Student: What surface of the target, a bacterial SnoaL-like domain-containing protein, does this 74-residue minibinder cover?

The target sequence is MDAVIPVEKQFQAYNNHDLDAFVSCYSTDFMAYRMPNMSPSLQGKEALRTFYQNHRFNNKALRAELISRTLLGNKVFDHEMIYGIYDTPVNSIAVFEVENGLIKTAWFYFE

The starting binder is MDLREIFGDDVDEALRRIRSYLRVQIRVNLGLDLDPSKFEALRAYRNEDGDIMVEFESPSGKIYTINYDHMGIP

The two are predicted to dock like this:
């Protein structure tokens, strides 16, 4: 299974603010981490759905720009600039771990 | 609860990030362009899930509660 497939799909869904398409890319037991914090920021697919429904995809200015992408086995490293959350863009790397065609884990790194 | 107890040496940076976030969210959700430097940070605490919560008061007395740990999710 090509790990990039669900990652590219969620990137496009994110920029379309398409909640159902976005959530469909993630496993039921999905976990998100904002590194170096080892406590998860989101636990589970339904927490992901609720968060993006209420706090991200209600914002029409929300947009991600993909700067570069690197593949390493079942992991995808996306360097992104994200607009619409703060009054300045967020510069981050998202590391997605894909299992069985779905995103199981995301680790976010920031400046 | 003292913001420095939660954020330590990072308190000024945390407040700067929250104020940047508030300006955008108030504009998006309420259609208002308020000056977030005029908001007073009241306290910070951890909720039942362990997330850092921060309370701000607007000049009009309205309280805004920010989930700081969720705020940083891309």

Tutor: The binder's second helix lies along the target loop carrying Ile85, Tyr86 and Asp87. Its third helix and tail meet an aromatic patch including target Phe51, Tyr52, Phe108 and Phe110, along with Arg34 and Arg56. All structures and outcomes here are computed, not measured.

Student: Binder His70, in the third helix, touches target Phe51 and hydrogen-bonds through its backbone to Arg56. Would His70→Gln mature affinity?

Tutor: No, predicted affinity stays flat. Glutamine loses the Arg56 bond but still meets Phe51, which may suffice. The starting design remains the current lead.

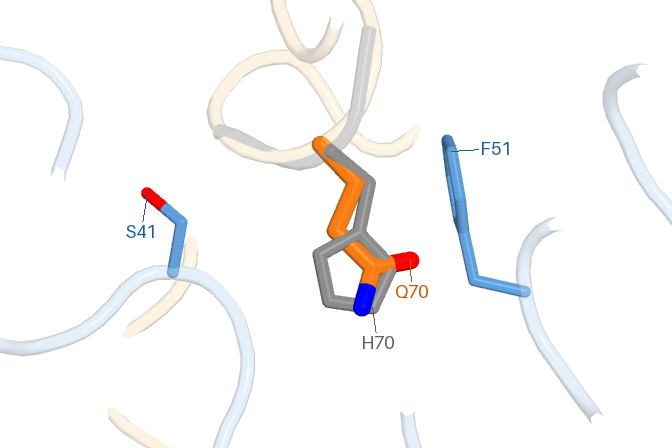
His70→Gln is shown with the old side chain gray, the new one orange, and target Ser41 and Phe51 blue. The close-ups each come from a single predicted structure, whose polar contacts are dashed; the text follows the consensus of the predictions, so the two can differ.

Student: Next door, binder Asp69 makes a salt bridge and a backbone hydrogen bond with target Arg34. Is Asp69→Pro an improvement?

Tutor: No, modelled binding is neither better nor worse. Proline trades Arg34 for target Phe51 and His55, and gains and losses elsewhere seem to cancel.

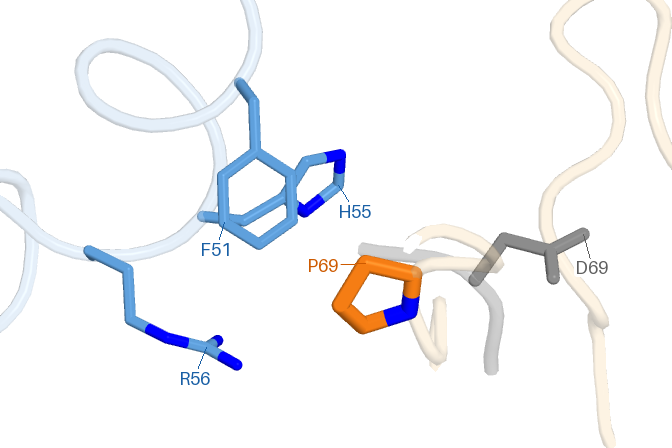
Asp69→Pro appears near target Phe51, His55 and Arg56, with the old binder overlaid on the new pose.

Student: Would Met1→Asp, Arg17→Lys and Gly72→Leu together grip more firmly? Met1 has no steady contact, second-helix Arg17 grazes target Tyr86, and third-helix Gly72 grazes Arg34, Tyr86 and Phe110.

Tutor: Yes, far more firmly by prediction, and this becomes the current lead. Leu72 rests against target Arg34 and bonds to it through the backbone, while binder Arg23 gains a salt bridge to target Asp87. Asp1 and Lys17 add no contacts, so filling the space beside Arg34 is a plausible cause, though no change is isolated.

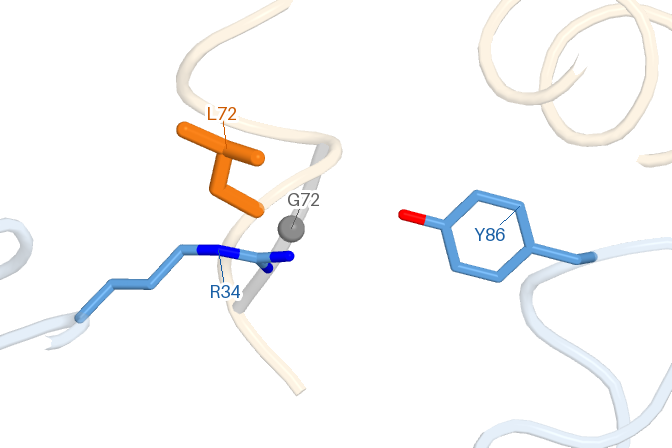
Gly72→Leu is shown with target Arg34 and Tyr86.

Student: Binder Asp10 sits in a loop without steady target contact. Does Asp10→Glu mature affinity?

Tutor: No, computed affinity stays level. Glutamate keeps the charge and finds no partner either.

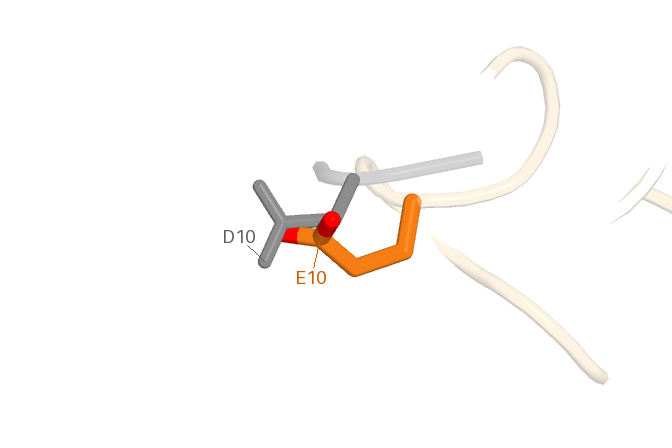
Asp10→Glu has no target residue near enough to draw.

Student: Do Lys17→Arg, Ile18→Ala and Glu57→Leu improve binding? Lys17 brushes target Tyr86, while helical Ile18 and strand residue Glu57 lack lasting contacts.

Tutor: No, predicted binding is much the same. Arg17 hydrogen-bonds to the backbone of target Glu111 without evident benefit, and the other two stay out of contact.

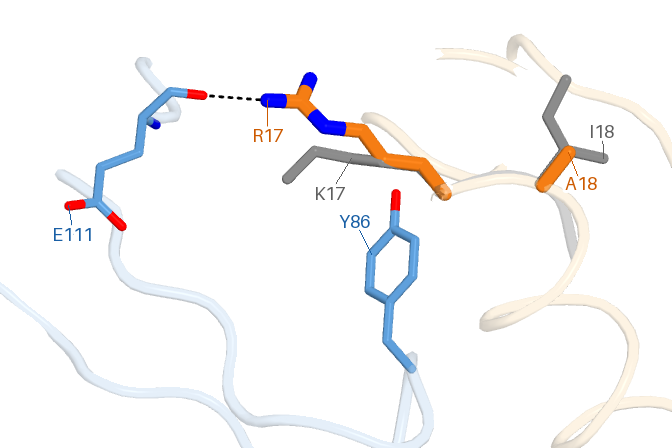
Lys17→Arg and Ile18→Ala appear with target Tyr86 and Glu111.

Student: Binder Ser20, in the second helix, touches target Tyr86 and hydrogen-bonds to Asp87's backbone and side chain. Would Ser20→Phe hold more firmly?

Tutor: No, less firmly in the model. Phenylalanine lies against target Ile85, Tyr86 and Asp87, but both hydrogen bonds go, as does binder Arg23's salt bridge. Greasy bulk apparently cannot replace those polar links.

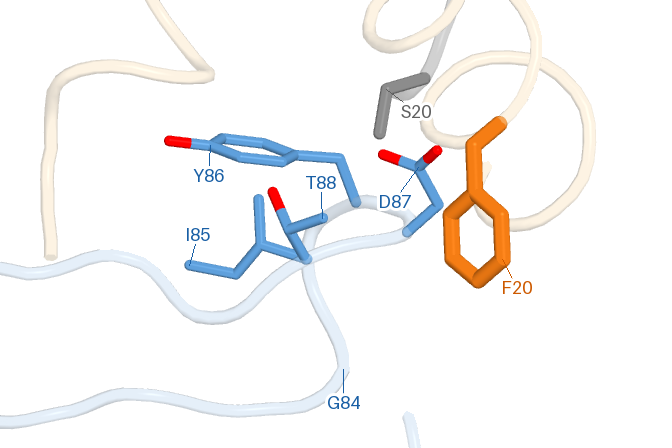
Ser20→Phe is shown beside the target loop from Gly84 to Thr88.

Student: Would Arg23→Ser, His70→Phe and Ile73→Tyr mature affinity? Second-helix Arg23 pairs with target Asp87, His70 meets Phe51, His55 and Arg56, and the tail's Ile73 nestles among Ser41, Leu42, Phe51 and Tyr52.

Tutor: No, predicted affinity erodes sharply. Ser23 has a hydrogen bond in place of the salt bridge, and Phe70 keeps histidine's contacts. Tyr73 reaches target Arg34 but leaves Tyr52, and binder Pro74 loses target Phe110. The lost charge pair or a crowded tail could be responsible.

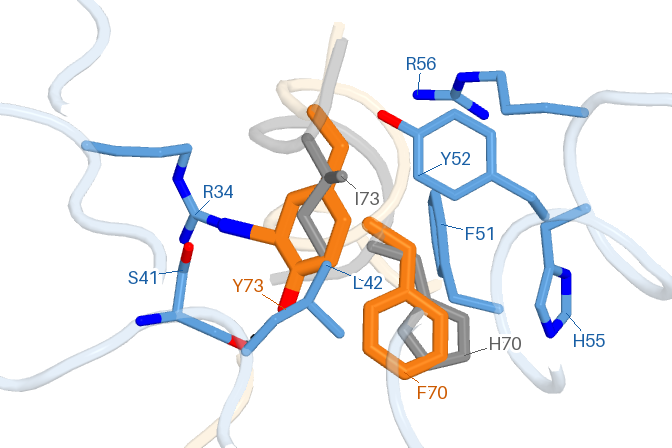
Ile73→Tyr and His70→Phe appear among target Arg34, Ser41, Leu42, Phe51, Tyr52 and His55.

Student: Binder Asn29, in the second helix, hydrogen-bonds to target Asn58. Is Asn29→Arg an improvement?

Tutor: No, it is expected to bind similarly. Arginine bonds instead to target His55 and the Asn54 backbone, probably an even exchange.

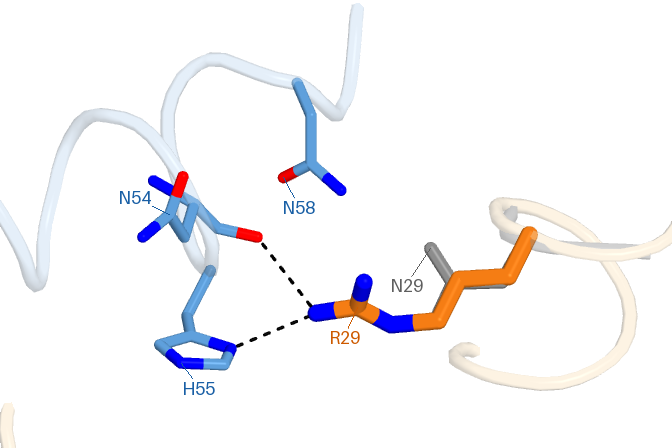
Asn29→Arg is shown with target Asn54, His55 and Asn58.

Student: Binder Met71, in the third helix, leans on target Tyr86 and bonds to it through its backbone. Would Met71→Ser hold more firmly?

Tutor: Yes, the predicted hold is firmer, and this mutant becomes the current lead. Serine keeps both contacts and adds a side-chain hydrogen bond to Tyr86. Its small hydroxyl group likely suits tyrosine's polar tip.

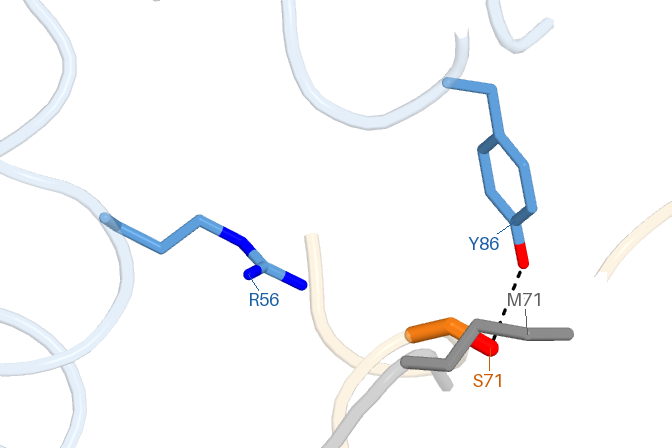
Met71→Ser appears with target Arg56 and Tyr86.

Student: Binder Leu72 rests on target Arg34. Does Leu72→Asp mature affinity?

Tutor: No, modelled affinity stays flat. Aspartate keeps the contact and adds a salt bridge, perhaps offset by the cost of stripping water from the charges.

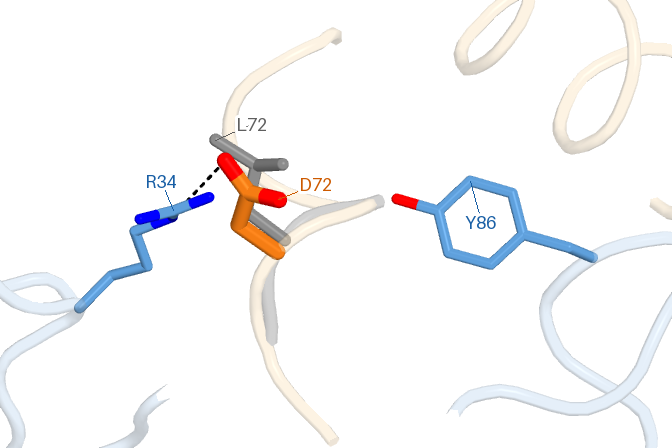
Leu72→Asp is shown beside target Arg34 and Tyr86.

Student: At that same Arg34 contact, is Leu72→Phe an improvement?

Tutor: No, computed binding is neither better nor worse, although the ring also reaches target Phe110. Quite different side chains seem adequate if they lie against Arg34.

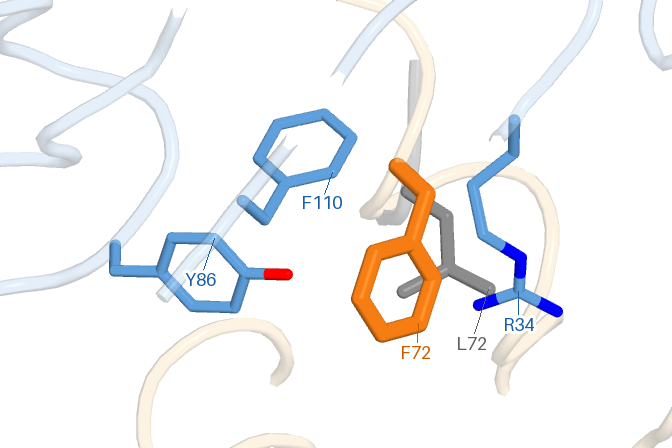
Leu72→Phe appears with target Arg34, Tyr86 and Phe110.

Student: Binder Lys17 now sits near target Arg34, another positive charge. Would Lys17→Arg alone grip more firmly?

Tutor: No, about as firmly by prediction. Arginine retains the charge and only skims target Tyr86 and Glu111, presumably changing little.

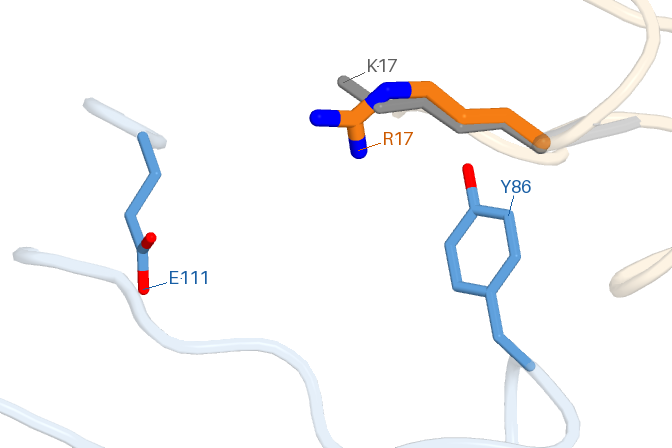
Lys17→Arg is shown with target Tyr86 and Glu111.

Student: Would Gln25→His, Leu72→Met and Ile73→Val mature affinity? Second-helix Gln25 grazes target His55, Leu72 meets Arg34, and Ile73 spans Ser41, Leu42, Phe51 and Tyr52.

Tutor: No, they erode predicted affinity. His25 has no steady partner, Met72 adds target Phe110, and Val73 loses target Ser41 and Leu42. Valine may be too short, though the other changes could contribute.

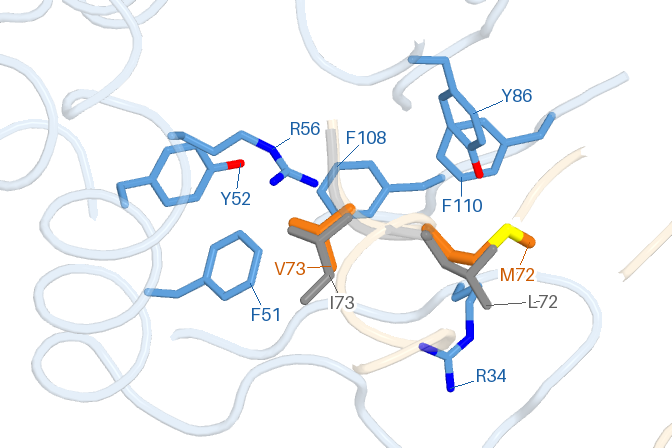
Ile73→Val and Leu72→Met appear with target residues including Arg34, Phe51, Tyr52 and Phe110.

Student: Do Val24→Leu, Ser71→Met and Ile73→Met improve binding? Second-helix Val24 covers target Ile85 to Asp87, Ser71 bonds to Tyr86, and Ile73 occupies the site just described.

Tutor: No, modelled binding is comparable. Met71 loses the hydroxyl bond, while Leu24 adds target Gly84. Met73 keeps target Ser41, Leu42 and Phe51, exchanging Tyr52 for Arg34 and Phe108. These gains may balance the loss of serine.

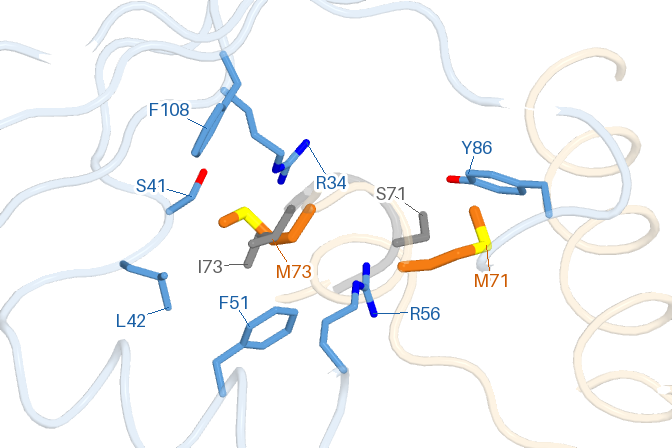
Ile73→Met and Ser71→Met are shown among target Arg34, Ser41, Leu42, Phe51, Tyr86 and Phe108.

Student: The binder's terminal Pro74 touches target Ile82, Phe108 and Phe110, with a backbone bond to Tyr14. Would Pro74→Met hold more firmly?

Tutor: No, the expected hold is similar. Methionine keeps all that and adds target Ile85 and Val90, so the contacts don't explain the lack of gain.

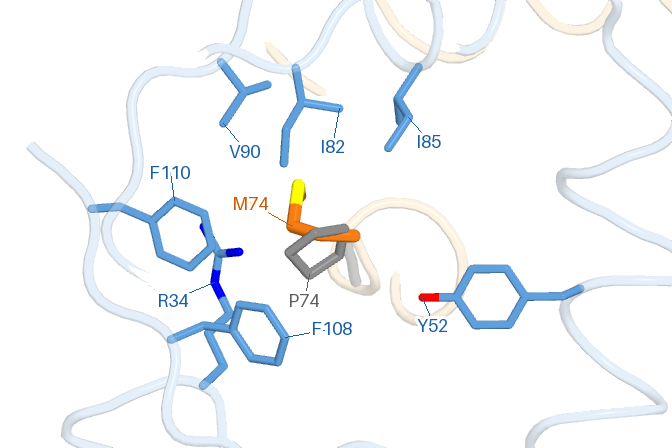
Pro74→Met appears near target Ile82, Ile85, Val90, Phe108 and Phe110.

Student: Would Arg23→Asn, His70→Gln and Ile73→Trp mature affinity? Arg23 pairs with target Asp87, while His70 and Ile73 both meet target Phe51 and Arg56.

Tutor: No, predicted affinity falls steeply. The mutant cannot be placed reliably on the target, so its contacts are unknown. An oversized tryptophan and a missing salt bridge are only possible explanations.

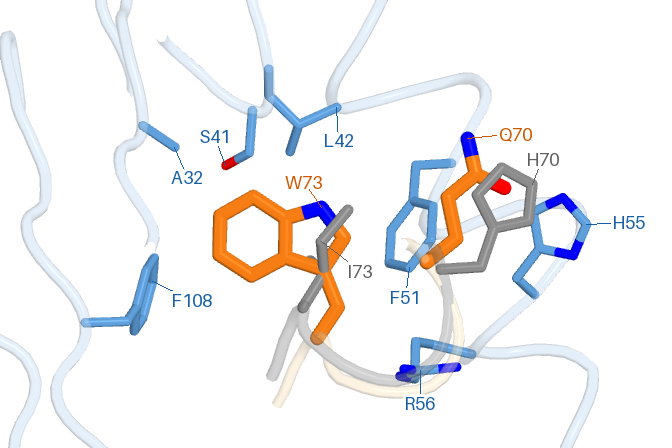
Ile73→Trp and His70→Gln are drawn with target residues including Ser41, Leu42, Phe51 and His55.

Student: Is Lys17→Tyr an improvement, given lysine's like charge near target Arg34?

Tutor: No, computed binding hardly moves. Tyrosine settles against target Tyr86 and removes the charge, suggesting that any repulsion is minor.

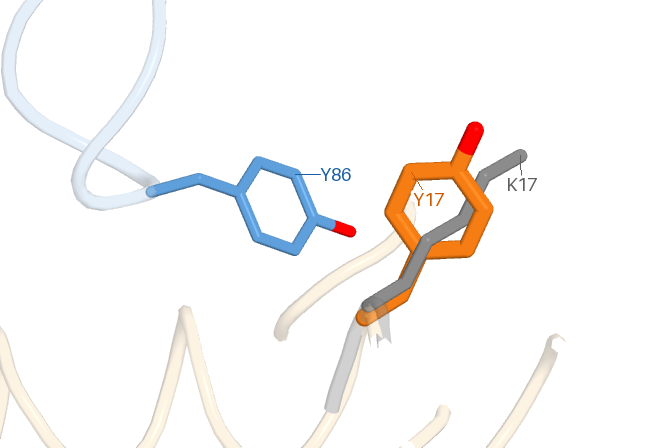
Lys17→Tyr is shown beside target Tyr86.

Student: Would Asp10→Glu, Val24→Asn and His70→Tyr grip more firmly? Asp10 has no partner, Val24 covers target Ile85 to Asp87, and His70 meets Phe51, His55 and Arg56.

Tutor: No, far less firmly in the model. Glu10 stays out of contact and Tyr70 keeps histidine's partners, but Asn24 retains only target Ile85. A polar amide probably suits this hydrophobic contact poorly, though Tyr70 may share the blame.

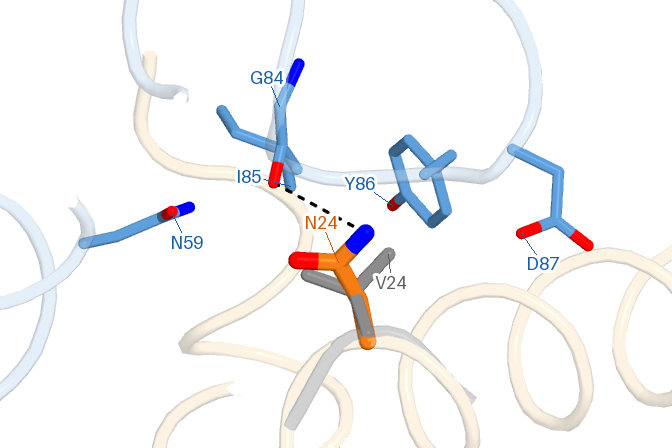
Val24→Asn appears with target Asn59 and Gly84 to Asp87.

Student: Which design is best overall?

Tutor: The one carrying Met1→Asp, Arg17→Lys, Met71→Ser and Gly72→Leu. It has a confidently modelled interface and is predicted to bind far better than the start.

Its sequence is DDLREIFGDDVDEALRKIRSYLRVQIRVNLGLDLDPSKFEALRAYRNEDGDIMVEFESPSGKIYTINYDHSLIP

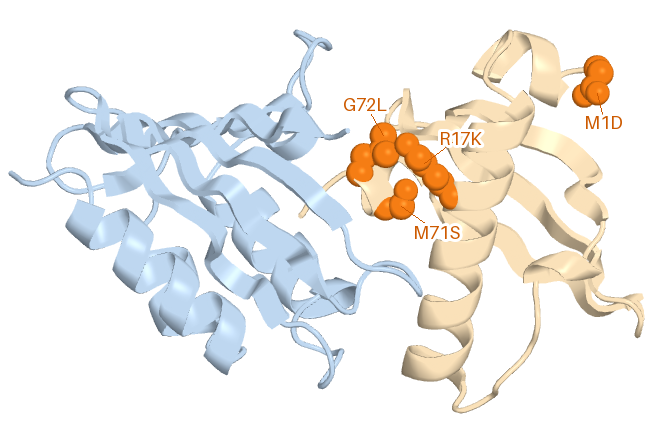
The whole complex shows the target pale blue, the binder pale orange and the changed side chains as orange spheres.

Student: So what does this target want from a binder?

Tutor: Along the target's Ile85 to Asp87 loop, the predictions favor a small hydrogen-bonding residue at binder position 20 and serine at 71. Mutants with several changes suggest, less certainly, arginine at 23 and an aliphatic side chain at 24.

At binder position 72 they point to a side chain lying against target Arg34, with leucine, aspartate and phenylalanine comparable. Position 73 seems to suit isoleucine or methionine, reaching from target Phe51 to Ser41 and Leu42, and 74 takes proline or methionine against target Phe108 and Phe110.

They disfavor phenylalanine at 20 and, tentatively, asparagine at 24 and valine or large aromatics at 73. Extra contacts at 17, 29 or 74 bring no clear predicted gain.